# Substitutions in a nanobody against an ArsR-type helix-turn-helix protein

The nanobody covered a largely helical surface of an HTH arsR-type domain-containing protein from Thermoprotei, where exposed leucines lay among charged side chains and accessible backbone groups.

Target sequence, possibly one domain of the protein: MPSKILSISDALGNPLRRKIFLKILEQPGISLRGLARELEIGMGNLASHILILERVGLIEEIRDGTRVKLYANHNVLVNNKSG

Starting nanobody: QVQLVESGGGLVQAGGSLRLSCAVSGRSVRDMTVGWFRQAPGKEREFVATILNIYNPTLYADSVKGRFTISRDTAKNMVFLQMNSLKIEDTALYYCAVAGGKYYPSIRSEEAYDYWGQGTQVTVSS

Predicted starting complex, target first:
Amino acid sequence: MPSKILSISDALGNPLRRKIFLKILEQPGISLRGLARELEIGMGNLASHILILERVGLIEEIRDGTRVKLYANHNVLVNNKSG
Amino acid sequence: QVQLVESGGGLVQAGGSLRLSCAVSGRSVRDMTVGWFRQAPGKEREFVATILNIYNPTLYADSVKGRFTISRDTAKNMVFLQMNSLKIEDTALYYCAVAGGKYYPSIRSEEAYDYWGQGTQVTVSS
């Protein structure tokens, strides 16, 4: 394998991560707990995928009190090119 | 500049099918997230479907899920909306639109889209 650098394409190659990203695109500000509930997966499983999506810049977490809210970066939707 | 031209609208009986086309010029459709919206007379424009530029995931309004299919043809530089099992309530002016890079609007909201076509009329009769 020539590289271990995680790209946006690699992050969205996983079907579950695509589903997660799509849900956040649909519902900006969805809570981490709410998203786990809607997808019927454990919070730990979701958190590991969220970390990957954050690392590549596709989503951001914003803490609002005891809740974590999720937002998607729409720049990927208009610019496919990697830098 | 991106320009969009819809076609394929017309009069169709309930239960029938139509395929709408969105011809794109100015940029390759491969790199675009493209949506379809519709507006019935006297109503707000509403989300129908979108296809994202990465891996072509698709989203549909609940009212059309299972009946409509959005697809991309990069060779023709077009996006299509295949509409099956049409109902009278599907009567509307249908627009295609290209998503912008805005951070906050839901992808289901027209606010997420920067470029719009002029629309093609679909009329479903009983």

All structures and binding effects were computed, and none was measured. Numbering is sequential along each chain and follows no antibody scheme. Target residues are marked as such, and all others are the binder's.

Initially, CDR2 lay against target Leu12, Leu22 and Leu77, CDR1 also met target Leu77, and CDR3 reached target Leu25, Glu26, Glu60 and His74. Each design was made from and compared with the best design so far, and substitutions were carried forward only where stated.

## Y103D

Tyr103 hydrogen-bonded to target Glu60 and rested against target Asn73. Replacing it with aspartate was predicted to impair binding. The design could not be placed reliably on the target, possibly because the new carboxylate repelled the glutamate.

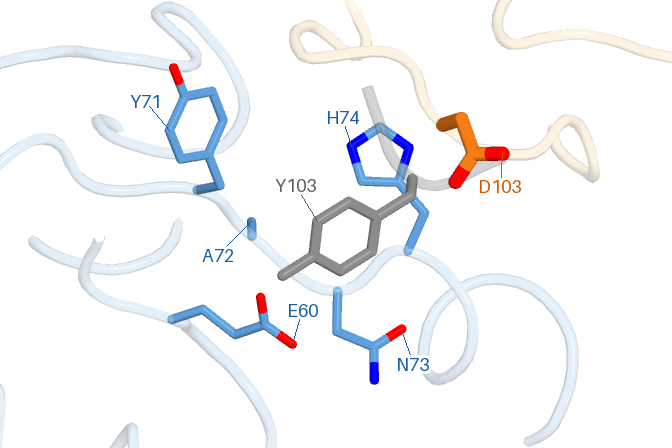
Y103D laid onto the earlier design's pose, with the old side chain gray, the new one orange and target residues, including Glu60 and Asn73, blue. Dashes in these pictures mark polar contacts in a single prediction; only those that persist from model to model count as bonds in the text.

## A99Y, Y104G and R108K

In CDR3, Ala99 grazed target Val78, Tyr104 grazed target Pro28, and Arg108 formed a salt bridge with target Glu26. Predicted affinity rose, and all three substitutions were carried forward. Tyr99 hydrogen-bonded to target His74 and lay against target Leu77 and Val78, while Gly104 and Lys108 preserved the earlier contacts. The ring probably filled space that alanine left empty, although its effect was not isolated.

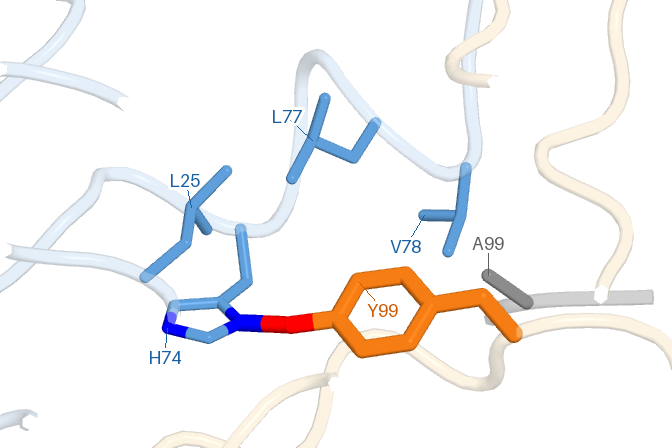
A99Y beside target His74, Leu77 and Val78.

## T58V and Y99W

Thr58 in CDR2 scarcely reached target Leu22, while Tyr99 hydrogen-bonded to target His74. This design was a poorer predicted binder. Val58 stayed peripheral. Trp99 reached target Leu25 but lacked the hydrogen bond, and Thr33 lost its bond to the backbone of target Leu77. The larger ring may have displaced its neighbors.

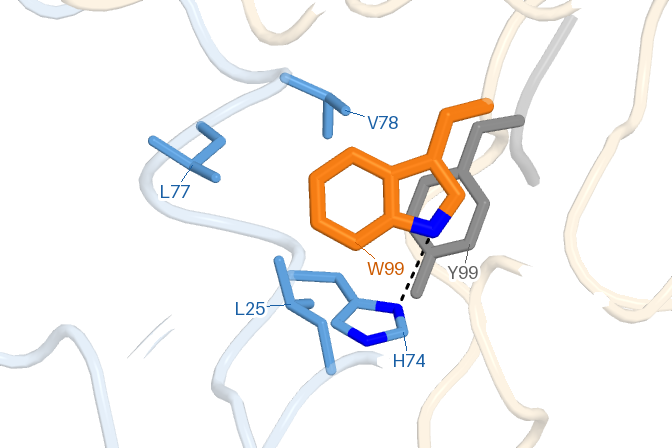
Y99W among target Leu25, His74, Leu77 and Val78.

## L59W and G101V

Leu59 in CDR2 rested on target Leu22 and Glu26, and Gly101 in CDR3 skimmed target His74 and Val78. The pair brought a predicted loss. Trp59 added target Leu25 and Val101 made little contact, while Thr33, Leu52 and Ile54 lost contacts with the target's leucines. Added bulk perhaps disturbed the fit.

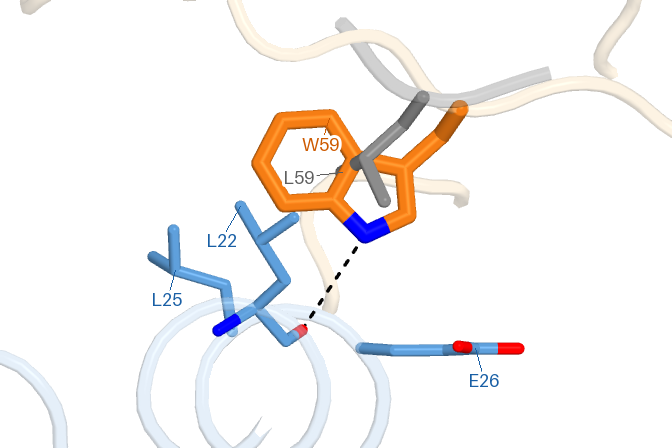
L59W near target Leu22, Leu25 and Glu26.

## T33L, T58V and I107P

Thr33 in CDR1 hydrogen-bonded to the backbone of target Leu77, Thr58 grazed target Leu22, and Ile107 in CDR3 paired backbone to backbone with target Leu25. Predicted affinity fell sharply, and no dependable binding orientation emerged. Leucine lacks threonine's hydroxyl and proline lacks an amide hydrogen, so either could have removed an anchoring bond.

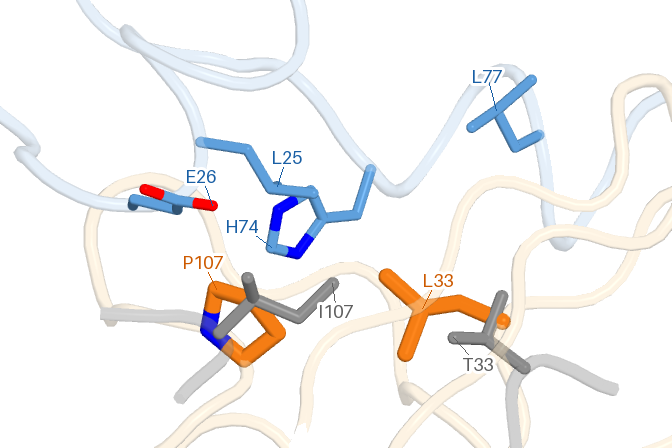
I107P and T33L with target Leu25, Glu26, His74 and Leu77.

## G104A and K108R

Gly104 lay at the edge of target Pro28, and Lys108 formed the salt bridge with target Glu26. These conservative substitutions were predicted to weaken binding. Both new residues kept those contacts, though Tyr103 lost its hydrogen bond to target Glu60. The loop may have benefited from glycine's flexibility, but the contacts did not settle the cause.

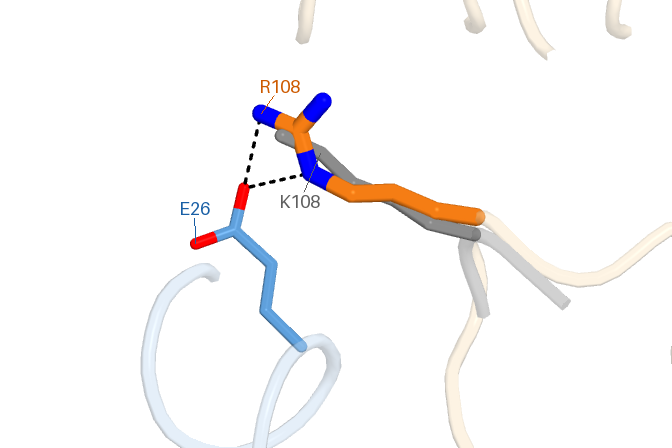
K108R beside target Glu26.

## G100S and S106R

In CDR3, Gly100 lightly touched target Val78, and Ser106 hydrogen-bonded to the backbone of target Glu26. A large predicted loss followed. Ser100 remained marginal, Arg106 traded the bond for contact with target Pro28, and Tyr99 and Lys102 lost their bonds to target His74. Arginine may have been too long for this site.

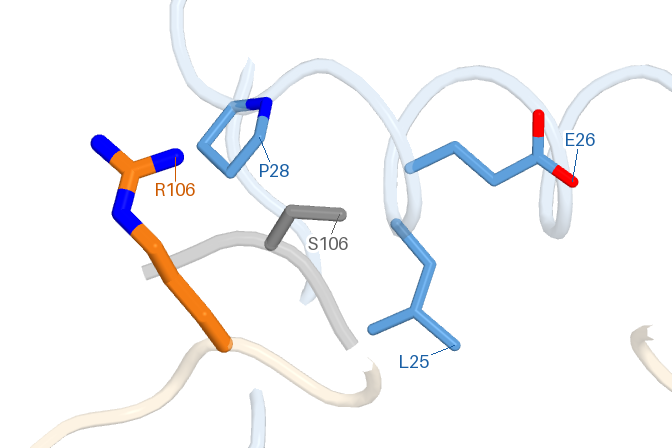
S106R near target Leu25, Glu26 and Pro28.

## Y99W, G101S and G104L

Tyr99 hydrogen-bonded to target His74, which Gly101 only brushed, and Gly104 grazed target Pro28. Predicted affinity fell. Ser101 bonded through its backbone to target His74, and Leu104 reached target Tyr71. As in the earlier Trp99 design, however, Thr33, Leu52 and Asn53 lost contacts with target Val76 or Leu77, again suggesting crowding by tryptophan.

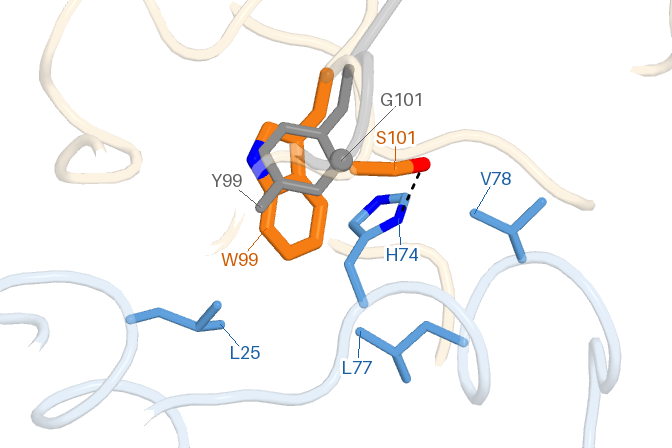
Y99W and G101S with target Leu25, His74, Leu77 and Val78.

## R27K and G101Q

Arg27 in CDR1 hydrogen-bonded to the backbone of target Val78, and Gly101 skimmed target His74 and Val78. Together the substitutions were predicted to impair binding. Lys27 lost the bond, perhaps through its shorter reach, and Gln101 found no stable partner to compensate.

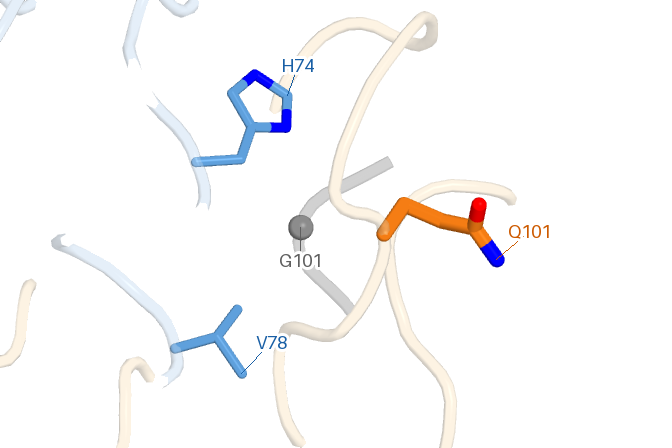
G101Q near target His74 and Val78.

## Y103P and P105L

Tyr103 hydrogen-bonded to target Glu60 and leaned on target Tyr71, while Pro105 grazed target Pro28 and His74. The result was a better predicted binder, and both substitutions were kept. Pro103 settled against target His74, and Leu105 lightly touched target Leu25 and Pro28. The tyrosine's bond was thus dispensable, and relocating the proline may have favored a loop shape suited to this surface.

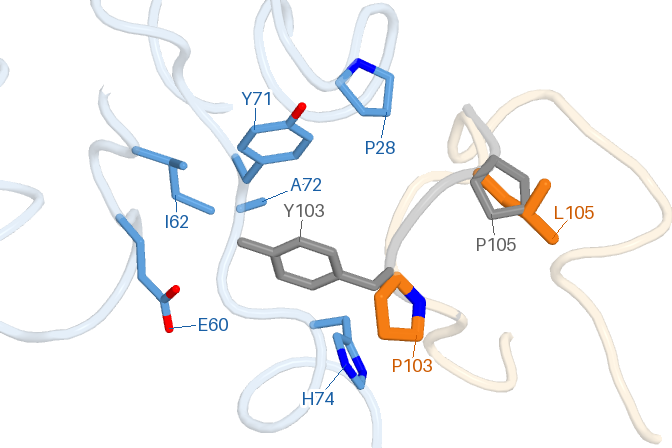
Y103P and P105L with target Pro28, Glu60, Tyr71 and His74.

## R30S

Arg30 in CDR1 made only glancing contact with target Asn80. Serine left predicted affinity about the same. It had no lasting contact with the target, consistent with a position that contributed little.

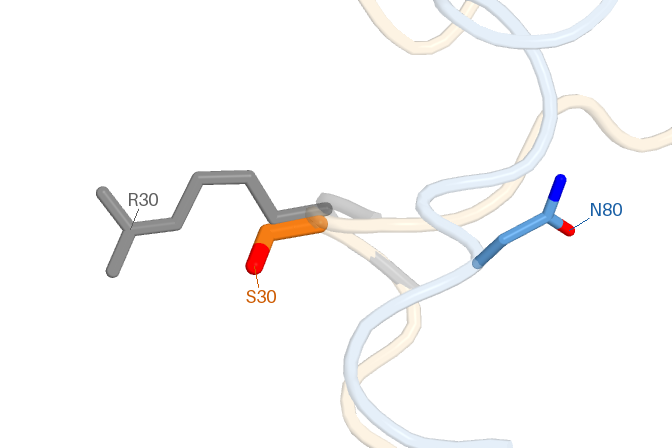
R30S near target Asn80.

## P57L

Pro57 in CDR2 sat against target Arg18 and Leu22. Leucine was predicted to strengthen binding and was carried forward. It kept those contacts and, along with Ile54, reached target Phe21, while Leu52 withdrew from target Phe21 and Leu22. The longer nonpolar side chain probably covered this hydrophobic helix face more fully.

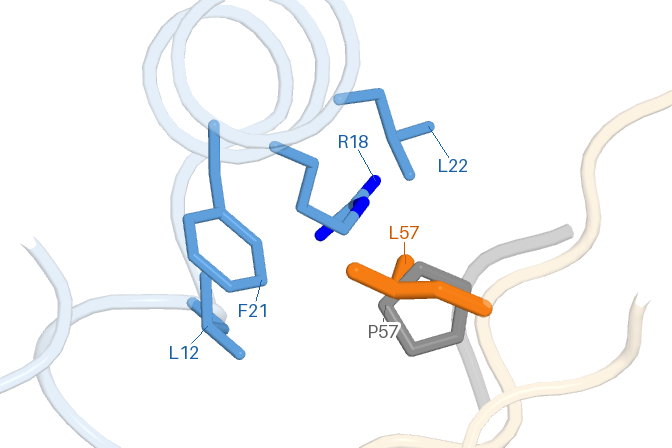
P57L among target Arg18, Phe21 and Leu22.

## Y99F

In the best design so far, Tyr99 lay against target Leu77 and Val78 without its earlier hydrogen bond. Removing its hydroxyl made no clear difference to predicted binding. Phe99 retained that packing and also met target His74, suggesting that the ring mattered more than the hydroxyl.

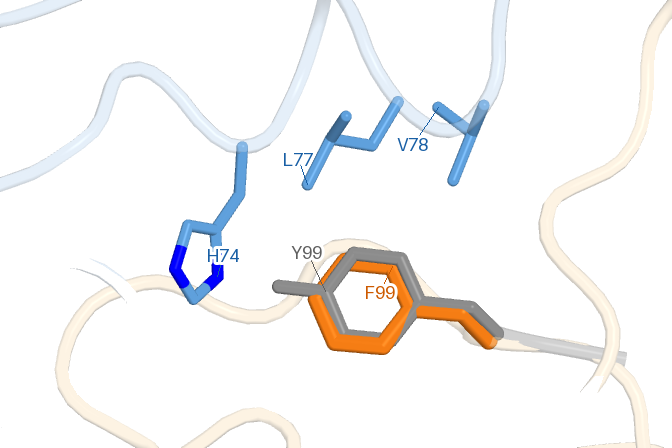
Y99F beside target His74, Leu77 and Val78.

## T33F, T58I and S106Y

Thr33 and Ser106 hydrogen-bonded to the backbone at target Leu77 and Glu26, respectively, and Thr58 grazed target Leu22. This design was a far poorer predicted binder. Phe33 lost its bond, Tyr106 retained one, and Ile58 stayed marginal. The nanobody shifted, and Asn53 lost its hold on target Val76 and Leu77. Large rings at closely fitted sites may have forced the movement.

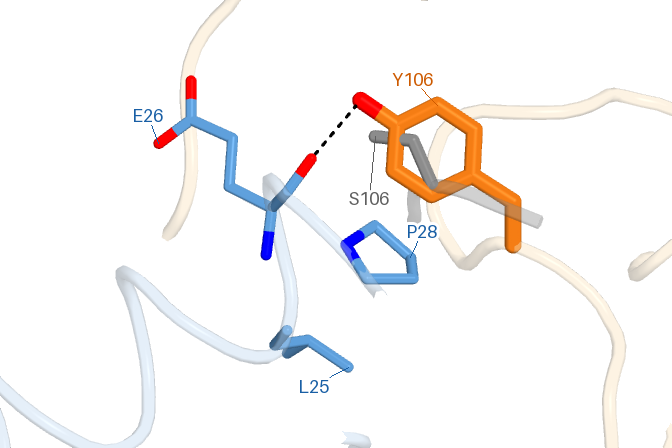
S106Y near target Leu25, Glu26 and Pro28.

## N53S, L105F and S106I

Asn53 in CDR2 and Ser106 bonded to the backbone at target Val76 and Glu26, respectively, while Leu105 brushed target Pro28. The combination was predicted to weaken binding greatly. Ser53 still bonded to the target backbone, and Phe105 made little contact. Ile106 lost serine's bond, and Ile107 lost its backbone pairing with target Leu25, suggesting that branched bulk at position 106 unseated the segment.

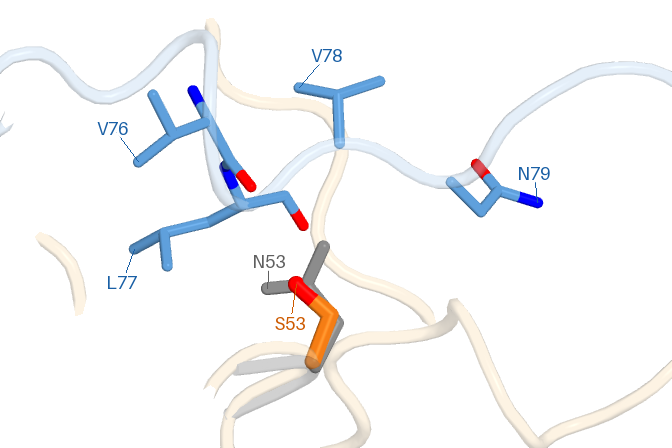
N53S beside target Val76 and Leu77.

## Y55L

Tyr55 in CDR2 spread across target Ser9, Leu12, Gly13 and Arg18. With leucine, predicted affinity was essentially unchanged. Leu55 touched only target Ser9 and Leu12, but Asn53 gained a bond to the backbone of target Leu77, which may have offset the smaller footprint.

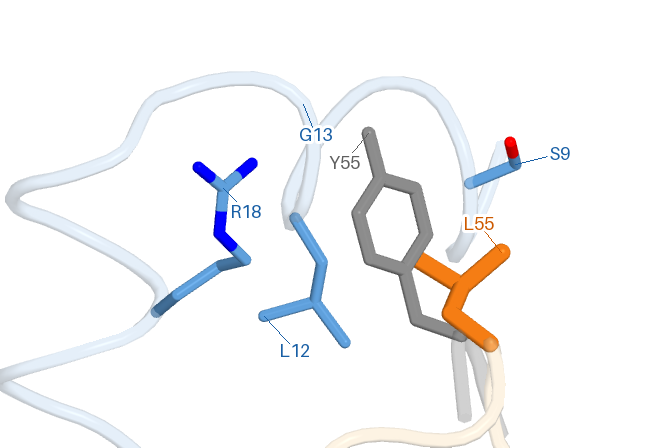
Y55L with target Ser9, Leu12, Gly13 and Arg18.

## R27I and L52N

Arg27 now only skimmed target Asn80, while Leu52 in CDR2 rested on target Leu77. The outcome was a predicted loss. Ile27 had no persistent contact, and Asn52 still met target Leu77. Placing a polar amide against a hydrophobic patch was a plausible cost, though it was not tested alone.

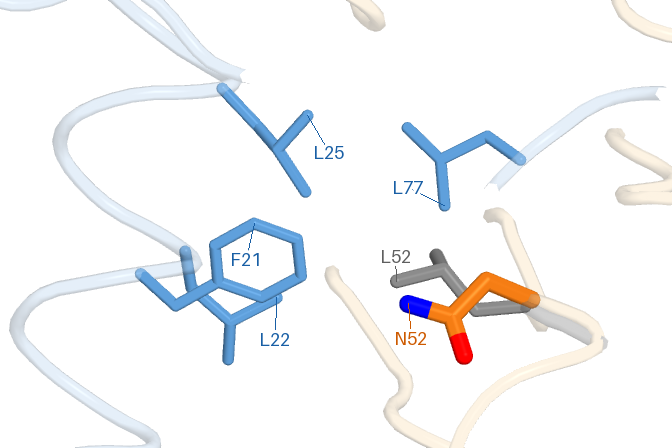
L52N among target Phe21, Leu22, Leu25 and Leu77.

## Y55R

Arginine replaced Tyr55, which covered target Ser9, Leu12, Gly13 and Arg18. Predicted binding held about level. Arg55 hydrogen-bonded to the side chain and backbone of target Ser9 but approached the positive charge of target Arg18, so gain and repulsion may have canceled.

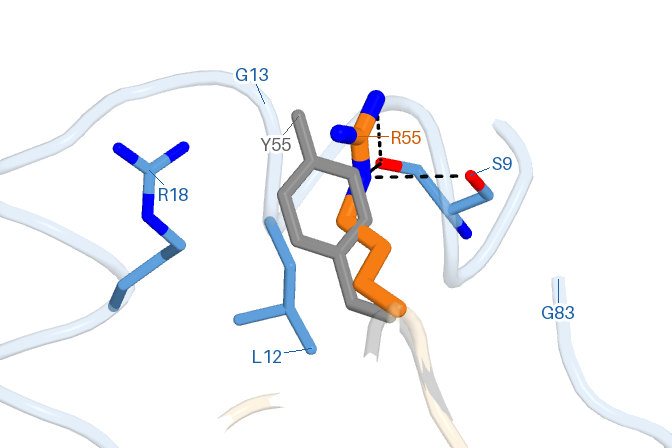
Y55R near target Ser9, Leu12 and Arg18.

## N53S, Y55T and L105I

Asn53 bonded to the backbone of target Val76, Tyr55 covered the area around target Leu12, and Leu105 grazed target Pro28. The design was a comparable predicted binder. Ser53 bonded to the backbone of target Leu77, while Thr55 and Ile105 made only light contact. This tolerance suggested that N53S alone had not caused the earlier large predicted loss.

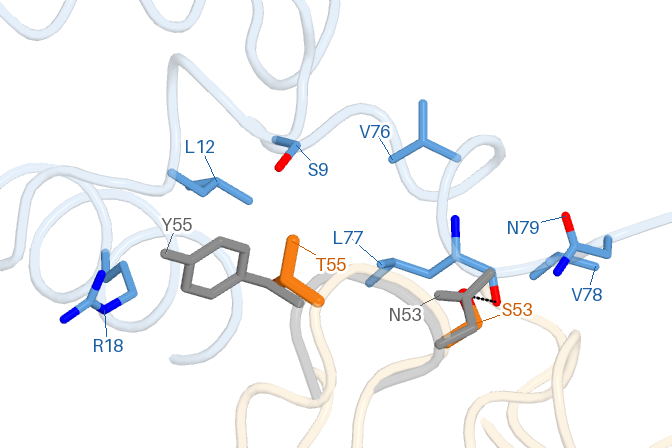
N53S and Y55T with target Ser9, Leu12, Val76 and Leu77.

## P57L, A99Y, Y103P, Y104G, P105L and R108K combined

The best design overall carried these six substitutions. It was a far better predicted binder than the starting nanobody, and its interface was modeled with confidence.

Final sequence: QVQLVESGGGLVQAGGSLRLSCAVSGRSVRDMTVGWFRQAPGKEREFVATILNIYNLTLYADSVKGRFTISRDTAKNMVFLQMNSLKIEDTALYYCAVYGGKPGLSIKSEEAYDYWGQGTQVTVSS

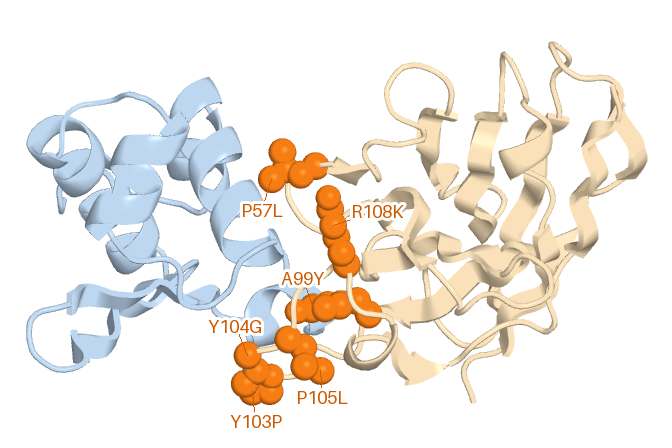
The final complex, with the target pale blue, the binder pale orange and side chains that differ from the start as orange spheres.

The predictions favored nonpolar cover for target Phe21, Leu22, Leu77 and Val78, supplied by Leu52, Ile54, Leu57, Leu59 and tyrosine or phenylalanine at position 99. Around this patch, the small polar residues Thr33, Asn53 and Ser106, together with the backbone of Ile107, hydrogen-bonded to the target backbone. Gly101 and Pro103 met target His74, and Lys108 paired with target Glu26. Positions 30 and 55 tolerated change.

Among the retained substitutions, only P57L was tested alone, and most predicted losses also involved combinations. Within that limit, the predictions favored avoiding bulky residues at binder positions 33 and 106, proline at 107, tryptophan at 59 or 99, a polar residue at 52 and aspartate at 103.